The starting design was an 86-residue minibinder modelled against nitrogen regulation protein C from Marinilabiliaceae, in a form that may be just one domain. All structures and binding effects were predicted by computer, not measured.

Target: MELPDKKIQVGIVARQFLYRLGIKTILSVIGIEPEIKEFSGTRQLKSFLMGNSCLDYALLSEDVFDKDAAIGIHELKSCCPTIKLMVIGKAIIPNCPCNKFILHADNQKEVLDKLQEFFFESDDDDKPEEQSAILSEREIDVLKNVALGFSNKQIADNLFISVNTVITHRKNITEKLGIKTIAGLTVYAIMNEIIYPDDVKF

Starting binder: PFWRRFLFFPGNPSFFLAFFDRAIRRFIKKNGDDDDGDDDDVEKLMELYEMAQYAIIFLRRGGSKKKKKAEKLLEKIAEKLERLLA

Backbone model:
Amino acid sequence: MELPDKKIQVGIVARQFLYRLGIKTILSVIGIEPEIKEFSGTRQLKSFLMGNSCLDYALLSEDVFDKDAAIGIHELKSCCPTIKLMVIGKAIIPNCPCNKFILHADNQKEVLDKLQEFFFESDDDDKPEEQSAILSEREIDVLKNVALGFSNKQIADNLFISVNTVITHRKNITEKLGIKTIAGLTVYAIMNEIIYPDDVKF
Amino acid sequence: PFWRRFLFFPGNPSFFLAFFDRAIRRFIKKNGDDDDGDDDDVEKLMELYEMAQYAIIFLRRGGSKKKKKAEKLLEKIAEKLERLLA
Repeated sequence: MELPDKKIQVGIVARQFLYRLGIKTILSVIGIEPEIKEFSGTRQLKSFLMGNSCLDYALLSEDVFDKDAAIGIHELKSCCPTIKLMVIGKAIIPNCPCNKFILHADNQKEVLDKLQEFFFESDDDDKPEEQSAILSEREIDVLKNVALGFSNKQIADNLFISVNTVITHRKNITEKLGIKTIAGLTVYAIMNEIIYPDDVKF
Repeated sequence: PFWRRFLFFPGNPSFFLAFFDRAIRRFIKKNGDDDDGDDDDVEKLMELYEMAQYAIIFLRRGGSKKKKKAEKLLEKIAEKLERLLA
């Protein structure tokens, strides 16, 4: 148990200096005073964690991982089980053990909200709120219909929108989730209680 | 069923996937390229196998609620796979 004056230890992991500077600037806006450690890659972060140092949080750009960010995050959590990890990238990595994601497409409000949740709220667990924080309400409606097996025309009819709008929403869902197949989207929807297994056509 | 051992104590999801991967590959060799009905069946088998891969990620990494859901989903997937492979 540390004294009240101990600063939160935050790692910033990104290849480019300007990217790390941007993350530091955003952290100053949300009203925390962290002690920041910067790393150019996950190898340097892993060495730091194994060397008896501790971090409370780390924010990682997805491009610091060689091939599979989910494996890289798992390795980091094995080194420091109490660390909370946020990944910043183009899409959600399915079943990644990280605590939060920020997407490149997120607007300023979404970024600040996600950072507030990351630093000031409880640990990531299997609560339904994950889907509402990542996908818009309309995207959830479209995902539900995709997972139930409806065609784009049927989805358009069900949601009272154009077929072109459905296609746009499906593209955005794919980009945000990093899941390109109906099979993956269906499992995602089941696990996040958007639909139930009994509703799925097998 | 034989595949149930791979999901339940002491469970090994990698063996679940390997079992069905081999069974699907054998099915494809036996029935490939000479039947339209087999193309629909192969497509469905591949879909179910992919769903299993995603569900196993939740089995390995989810909280207890998501692990239970993943187990139930994998049972349904396995039952359907068996019916199609029969």

The binder lay with its third and fourth helices against the target's C-terminal region. Binder M51, Y54, F58, A70 and L73 covered a largely nonpolar patch including target A183, V187, I190 and M191, while binder K44, L48, K76 and K80 gathered around the target's last residue, F202. Binder E50 hydrogen-bonded to target T181, K65 and K69 formed salt bridges with target E193, and K76 paired with target D198.

## Design 1: A70K

The swap A70K was predicted to be strongly deleterious. The alanine, in helix 4, had rested against target M191; with lysine, the binder could not be placed reliably. A long, charged side chain probably had no room against this nonpolar residue. The starting design remained the running best.

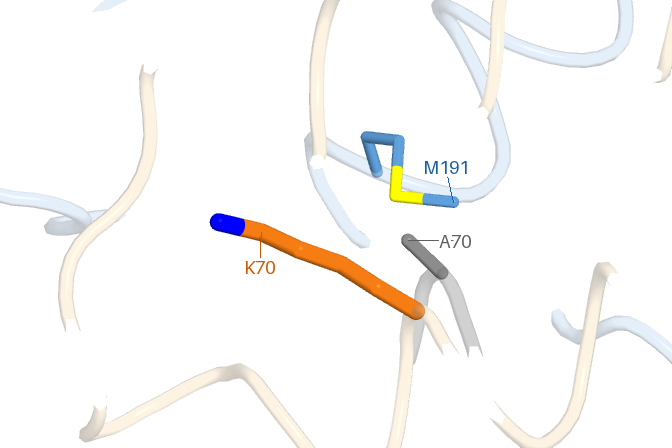
A70K is laid onto the earlier pose beside target M191, with the old side chain gray, the new one orange and target residues blue. The close-ups each come from a single predicted structure, whose polar contacts are dashed; some don't hold up in repeat predictions, and the text doesn't count them.

## Design 2: K76W

With K76W, computed binding went up. Tryptophan kept the lysine's contacts with target P197 and F202 and exchanged the salt bridge to target D198 for a hydrogen bond. An indole plausibly suits this site, offering a broad face to the two rings and an NH to the carboxylate. The binder also resettled, its Y54 gaining a hydrogen bond to target T181. This became the running best.

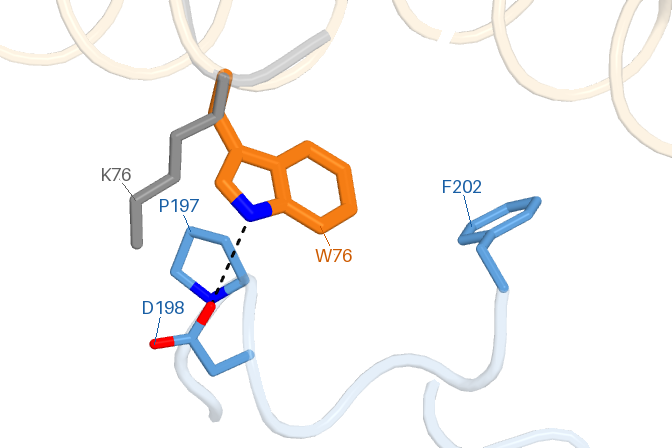
K76W is shown with target P197, D198 and F202.

## Design 3: Y49R

The predicted effect of Y49R was negative, and it was dropped. Neither side chain at this helix 3 position held the target consistently. Binder M51 lost touch with target T186 and binder I57 reached target M1, but the contacts offered no clear explanation.

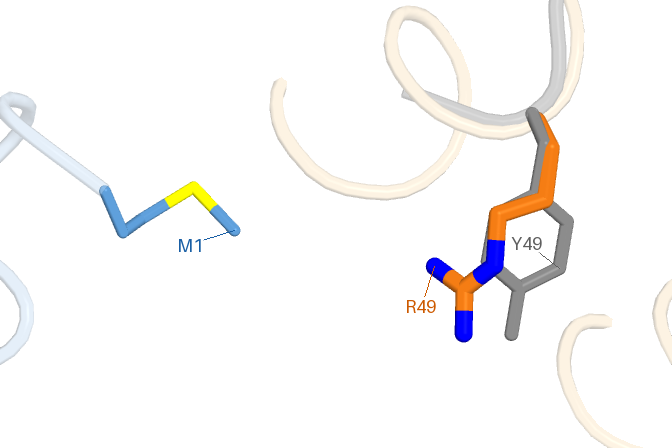
Y49R is shown with target M1.

## Design 4: P13R+K44R+K67L

Computed binding went down with P13R+K44R+K67L. Position 13 stayed off the interface, arginine at 44 only grazed target F202 where lysine had lain against it, and leucine at 67 lost a faint contact with target Q116. Binder K69 also lost a hydrogen bond to the backbone of target M191. No single swap could be blamed, and none was kept.

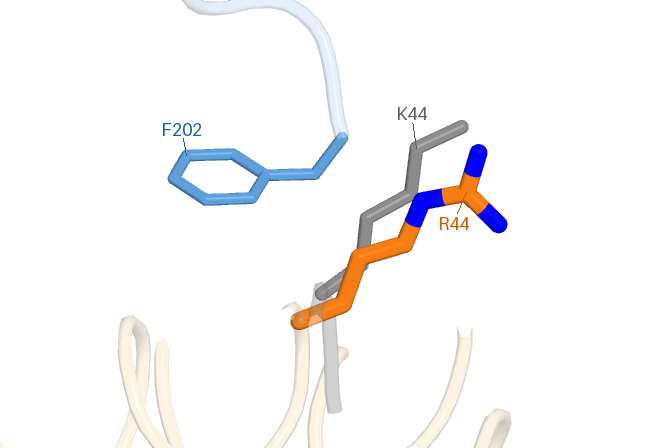
K44R is shown with target F202.

## Design 5: F9V+L48M+R60Q

The combination F9V+L48M+R60Q was predicted to be highly deleterious and was discarded. Binder F9, in a loop, had touched target Q108 and K109, L48 had met target F202, and R60 had brushed target F120. The variant gave no dependable arrangement, so the damage could not be traced to a contact.

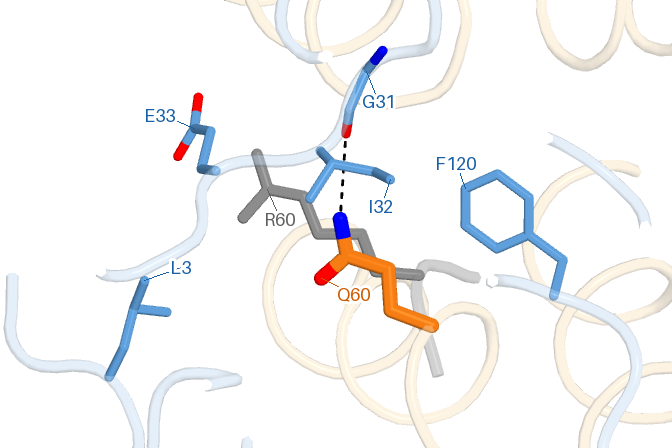
R60Q is shown with target L3, G31, I32, E33 and F120.

## Design 6: E47F+F58Y+R61Y

For E47F+F58Y+R61Y, all in helix 3, the predicted effect was positive. Glutamate 47 had touched target F202, whereas phenylalanine lay against target I182 and A183, a reasonable nonpolar match. Tyrosine 58 preserved the contacts with target V187 and M191, and position 61 found no lasting partner. As the binder moved, its K66 gained a hydrogen bond to target N192 and its E50 left target T181. Credit belonged to the set, which entered the running best.

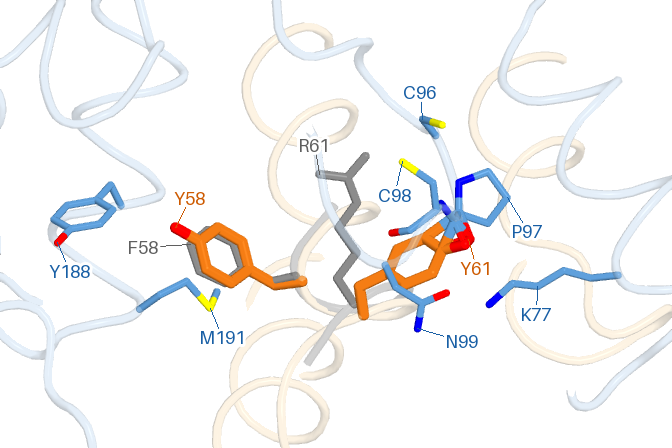
R61Y and F58Y are shown with target K77, P97, N99, Y188 and M191.

## Design 7: L48M

On its own, L48M was predicted to be neutral and was not kept. Methionine met target F202 as leucine had, suggesting that either nonpolar chain would serve. This pointed toward the other swaps in design 5, although the background had since changed.

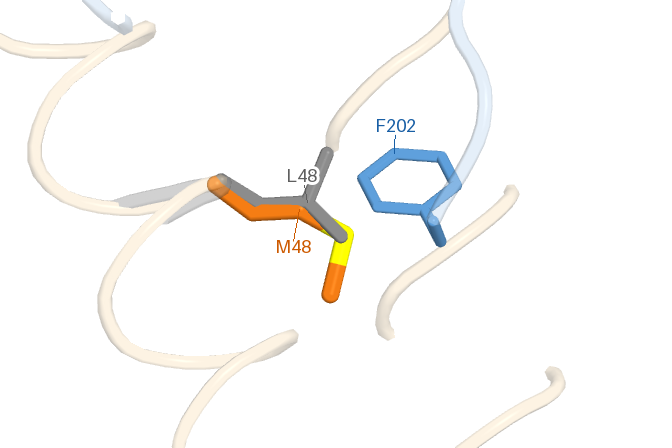
L48M is shown with target F202.

## Design 8: F47A+R60Y

With F47A+R60Y, computed binding was about level, and the running best stood. Alanine 47 gave up target I182 and A183 and touched target F202 instead, while position 60 had no persistent contact. The ring at 47 thus seemed dispensable here, perhaps because binder Y54 took up contact with target A183.

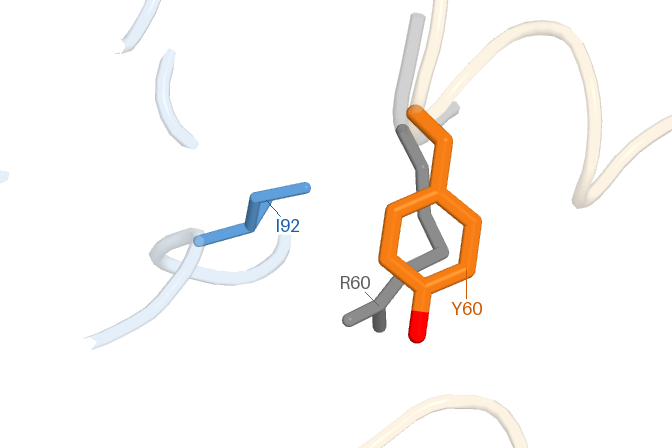
R60Y is shown with target I92.

## Design 9: S64V+K66S+L73A

Computed binding fell sharply with S64V+K66S+L73A, which was set aside. Position 64 lost a marginal contact with target D125, and serine 66 lacked the lysine's hydrogen bond to target N192. Leucine 73 had spanned target V187, I190, M191 and P197; alanine scarcely reached M191. Binder W76 also lost its bond to target D198. Stripping the central leucine was the likeliest cause, though it was not tested alone.

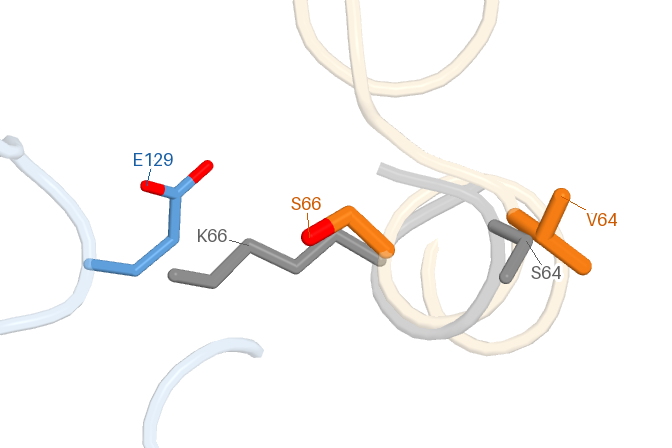
K66S and S64V are shown with target E129.

## Design 10: Y61S+K66V+K69N

The predicted effect of Y61S+K66V+K69N was neutral, leaving the running best in place. Position 61 remained unengaged, and valine 66 lost the bond to target N192. Asparagine 69 retained the hydrogen bond to the backbone of target M191 and hydrogen-bonded to target E193, whose salt bridge passed to binder K65. That K66 could be spared strengthened the suspicion of L73A in design 9.

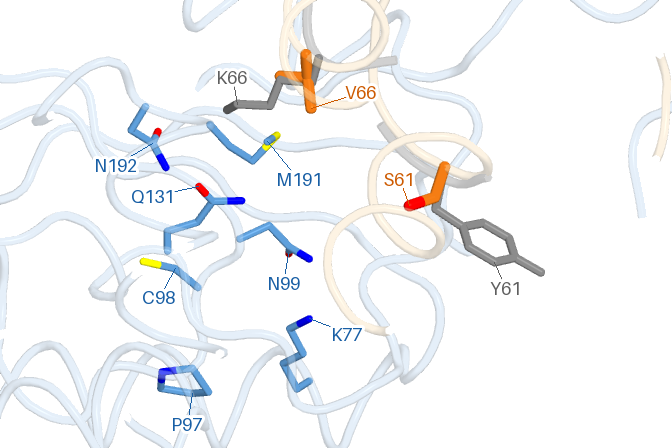
Y61S and K66V are shown with target K77, P97, N99, Q131, M191 and N192.

## Design 11: R60K+K69L

The pair R60K+K69L was predicted to be neutral and was not adopted. Position 60 still had no regular partner. Leucine 69 lay against target M191 and E193 but could form neither the lysine's hydrogen bond nor its salt bridge. Binder K65 again paired with target E193, possibly compensating.

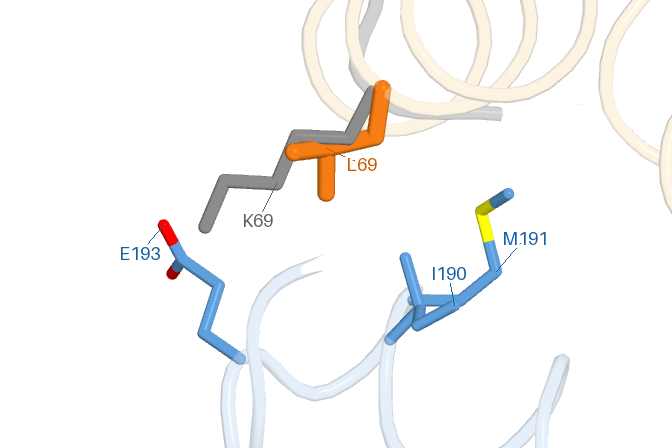
K69L is shown with target I190, M191 and E193.

## Design 12: Y54L+Y61M

Computed binding hardly moved with Y54L+Y61M, and neither swap was retained. Leucine 54 held target V187 but lost the tyrosine's contact with target G184 and hydrogen bond to target T181. Methionine 61 merely skimmed target I8. Binder E50 recovered its own bond to target T181, which may have offset the missing hydroxyl.

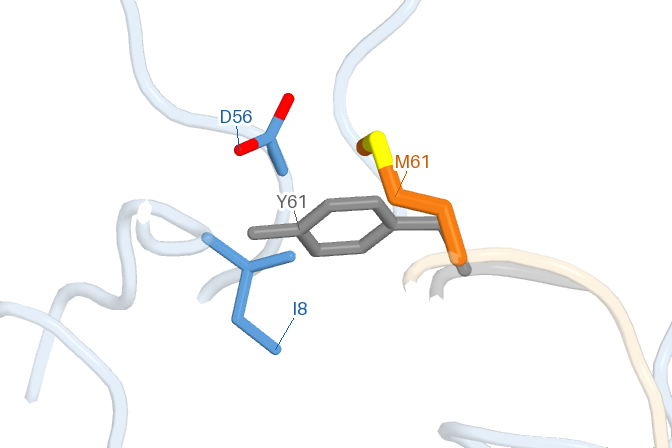
Y61M is shown with target I8 and D56.

## Design 13: D39R+K44R

The swaps D39R+K44R were predicted to be beneficial and entered the running best. Position 39 stayed clear of the target. Arginine 44 kept the lysine's contact with target F202 and added a hydrogen bond to its backbone, while binder E50 returned to target T181 and A183. Guanidinium is a good donor for backbone oxygen, but K44R had made no such bond in design 4, so any benefit apparently depended on context.

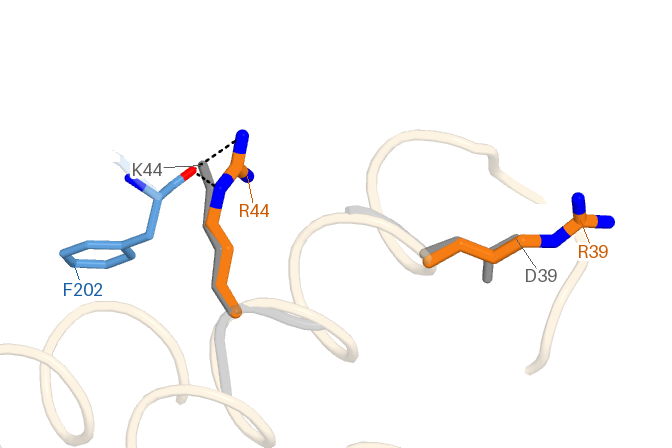
K44R and D39R are shown with target F202.

## Design 14: K69L+W76F+K80E

For K69L+W76F+K80E, the predicted effect was strongly negative, and the set was rejected. Leucine 69 lost target E193, although binder K65 supplied a salt bridge. Phenylalanine 76 still touched target P197, D198 and F202 but could not hydrogen-bond to D198. Glutamate 80 kept the contact with target F202 while bringing negative charge near the target's acidic end. Since K69L had been tolerated in design 11, the other swaps seemed likelier causes.

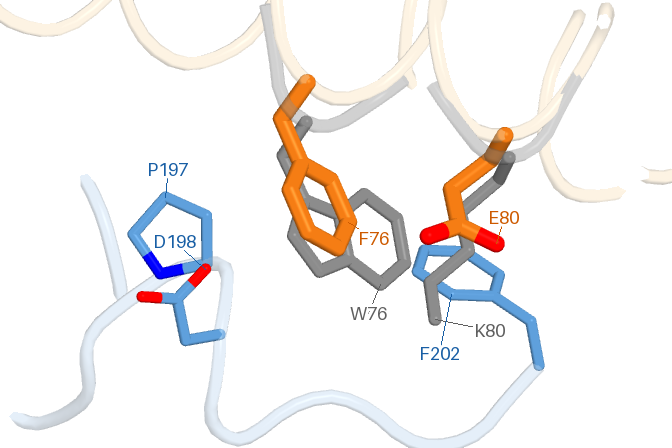
W76F and K80E are shown with target P197, D198 and F202.

## Design 15: Q53M+L85N

Computed binding dropped steeply with Q53M+L85N, which was not carried forward. Neither position engaged the target before or after, yet hydrogen bonds from binder E50 to target T181 and binder K66 to the backbone of target M191 disappeared. An effect on the binder's own helices was conceivable, but direct contacts did not explain the loss.

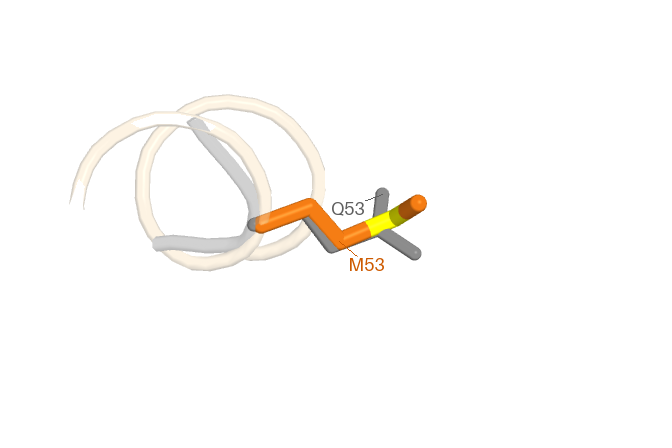
Q53M is shown, with no target residue near enough to draw.

## Design 16: F8G+M46E

The pair F8G+M46E was predicted to be neutral, so the running best was unchanged. These positions, in helices 1 and 3, had no sustained target contact with either side chain, which probably explains the tolerance.

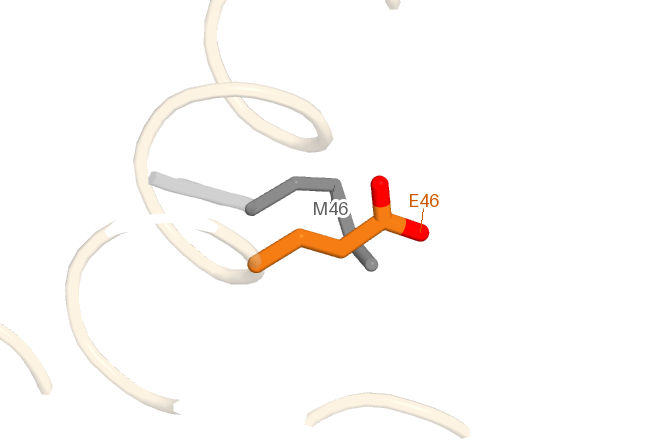
M46E is shown, with no target residue near enough to draw.

## Design 17: F47Q+W76F

With F47Q+W76F, computed binding went down, and neither swap was kept. Glutamine 47 left target I182 and only brushed target A183 and K201. Phenylalanine 76 again lacked the hydrogen bond to target D198. Because alanine had been tolerated at 47 and both designs containing W76F declined, loss of the indole was the more plausible cause, though never isolated.

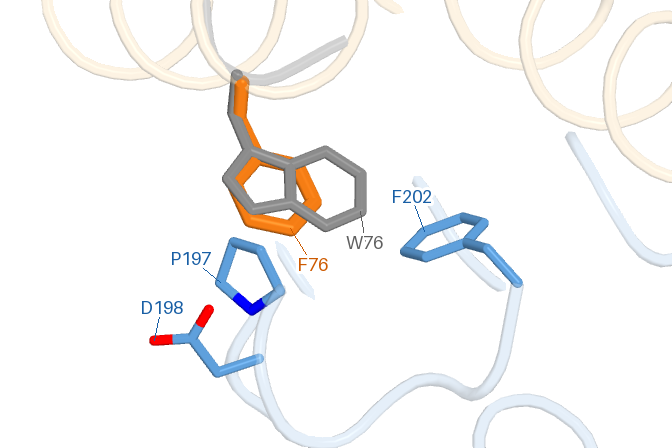
W76F is shown with target P197, D198 and F202.

## The final design

Design 13 was the best overall, carrying D39R+K44R+E47F+F58Y+R61Y+K76W. Its predicted binding was far better than the start's, and its interface was modelled with confidence. In this model, binder Y61 also rested on target F120, and the backbone of binder R60 hydrogen-bonded to target Q116.

Final binder: PFWRRFLFFPGNPSFFLAFFDRAIRRFIKKNGDDDDGDRDDVERLMFLYEMAQYAIIYLRYGGSKKKKKAEKLLEWIAEKLERLLA

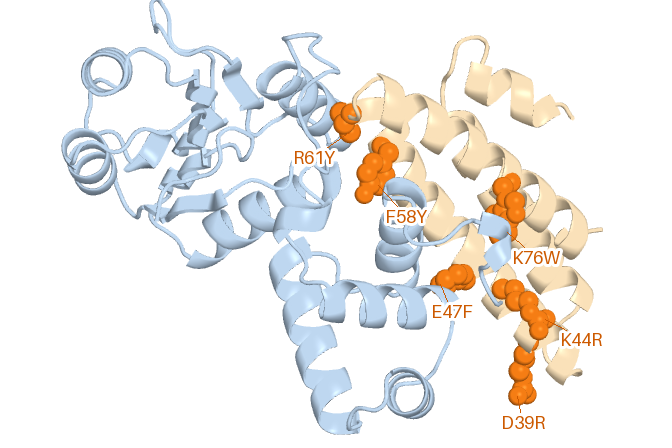
The whole final complex is shown with the target pale blue, the binder pale orange and side chains that differ from the start as orange spheres.

## What the target wants

The predictions favored nonpolar cover over target A183, V187, I190 and M191, supplied by binder M51, Y54, Y58 and L73, with a small residue at 70. At 76 they favored tryptophan, which could both lie against target P197 and F202 and donate a hydrogen bond to D198. Around target F202, they accepted leucine or methionine at binder position 48 and, in the final context, favored arginine at 44.

The polar rim appeared more forgiving. Binder E50 or Y54 could serve target T181, and binder K65 or K69 could pair with target E193. Binder positions 47, 60, 61 and 66 each accepted quite different side chains.

The predictions argued most directly against lysine at binder position 70. On the evidence of combined swaps, they also disfavored shrinking L73, replacing W76 with phenylalanine and possibly placing an acid at 80. Distance from the interface was no guarantee of safety, since Y49R and Q53M+L85N lowered computed binding without any lasting target contact of their own.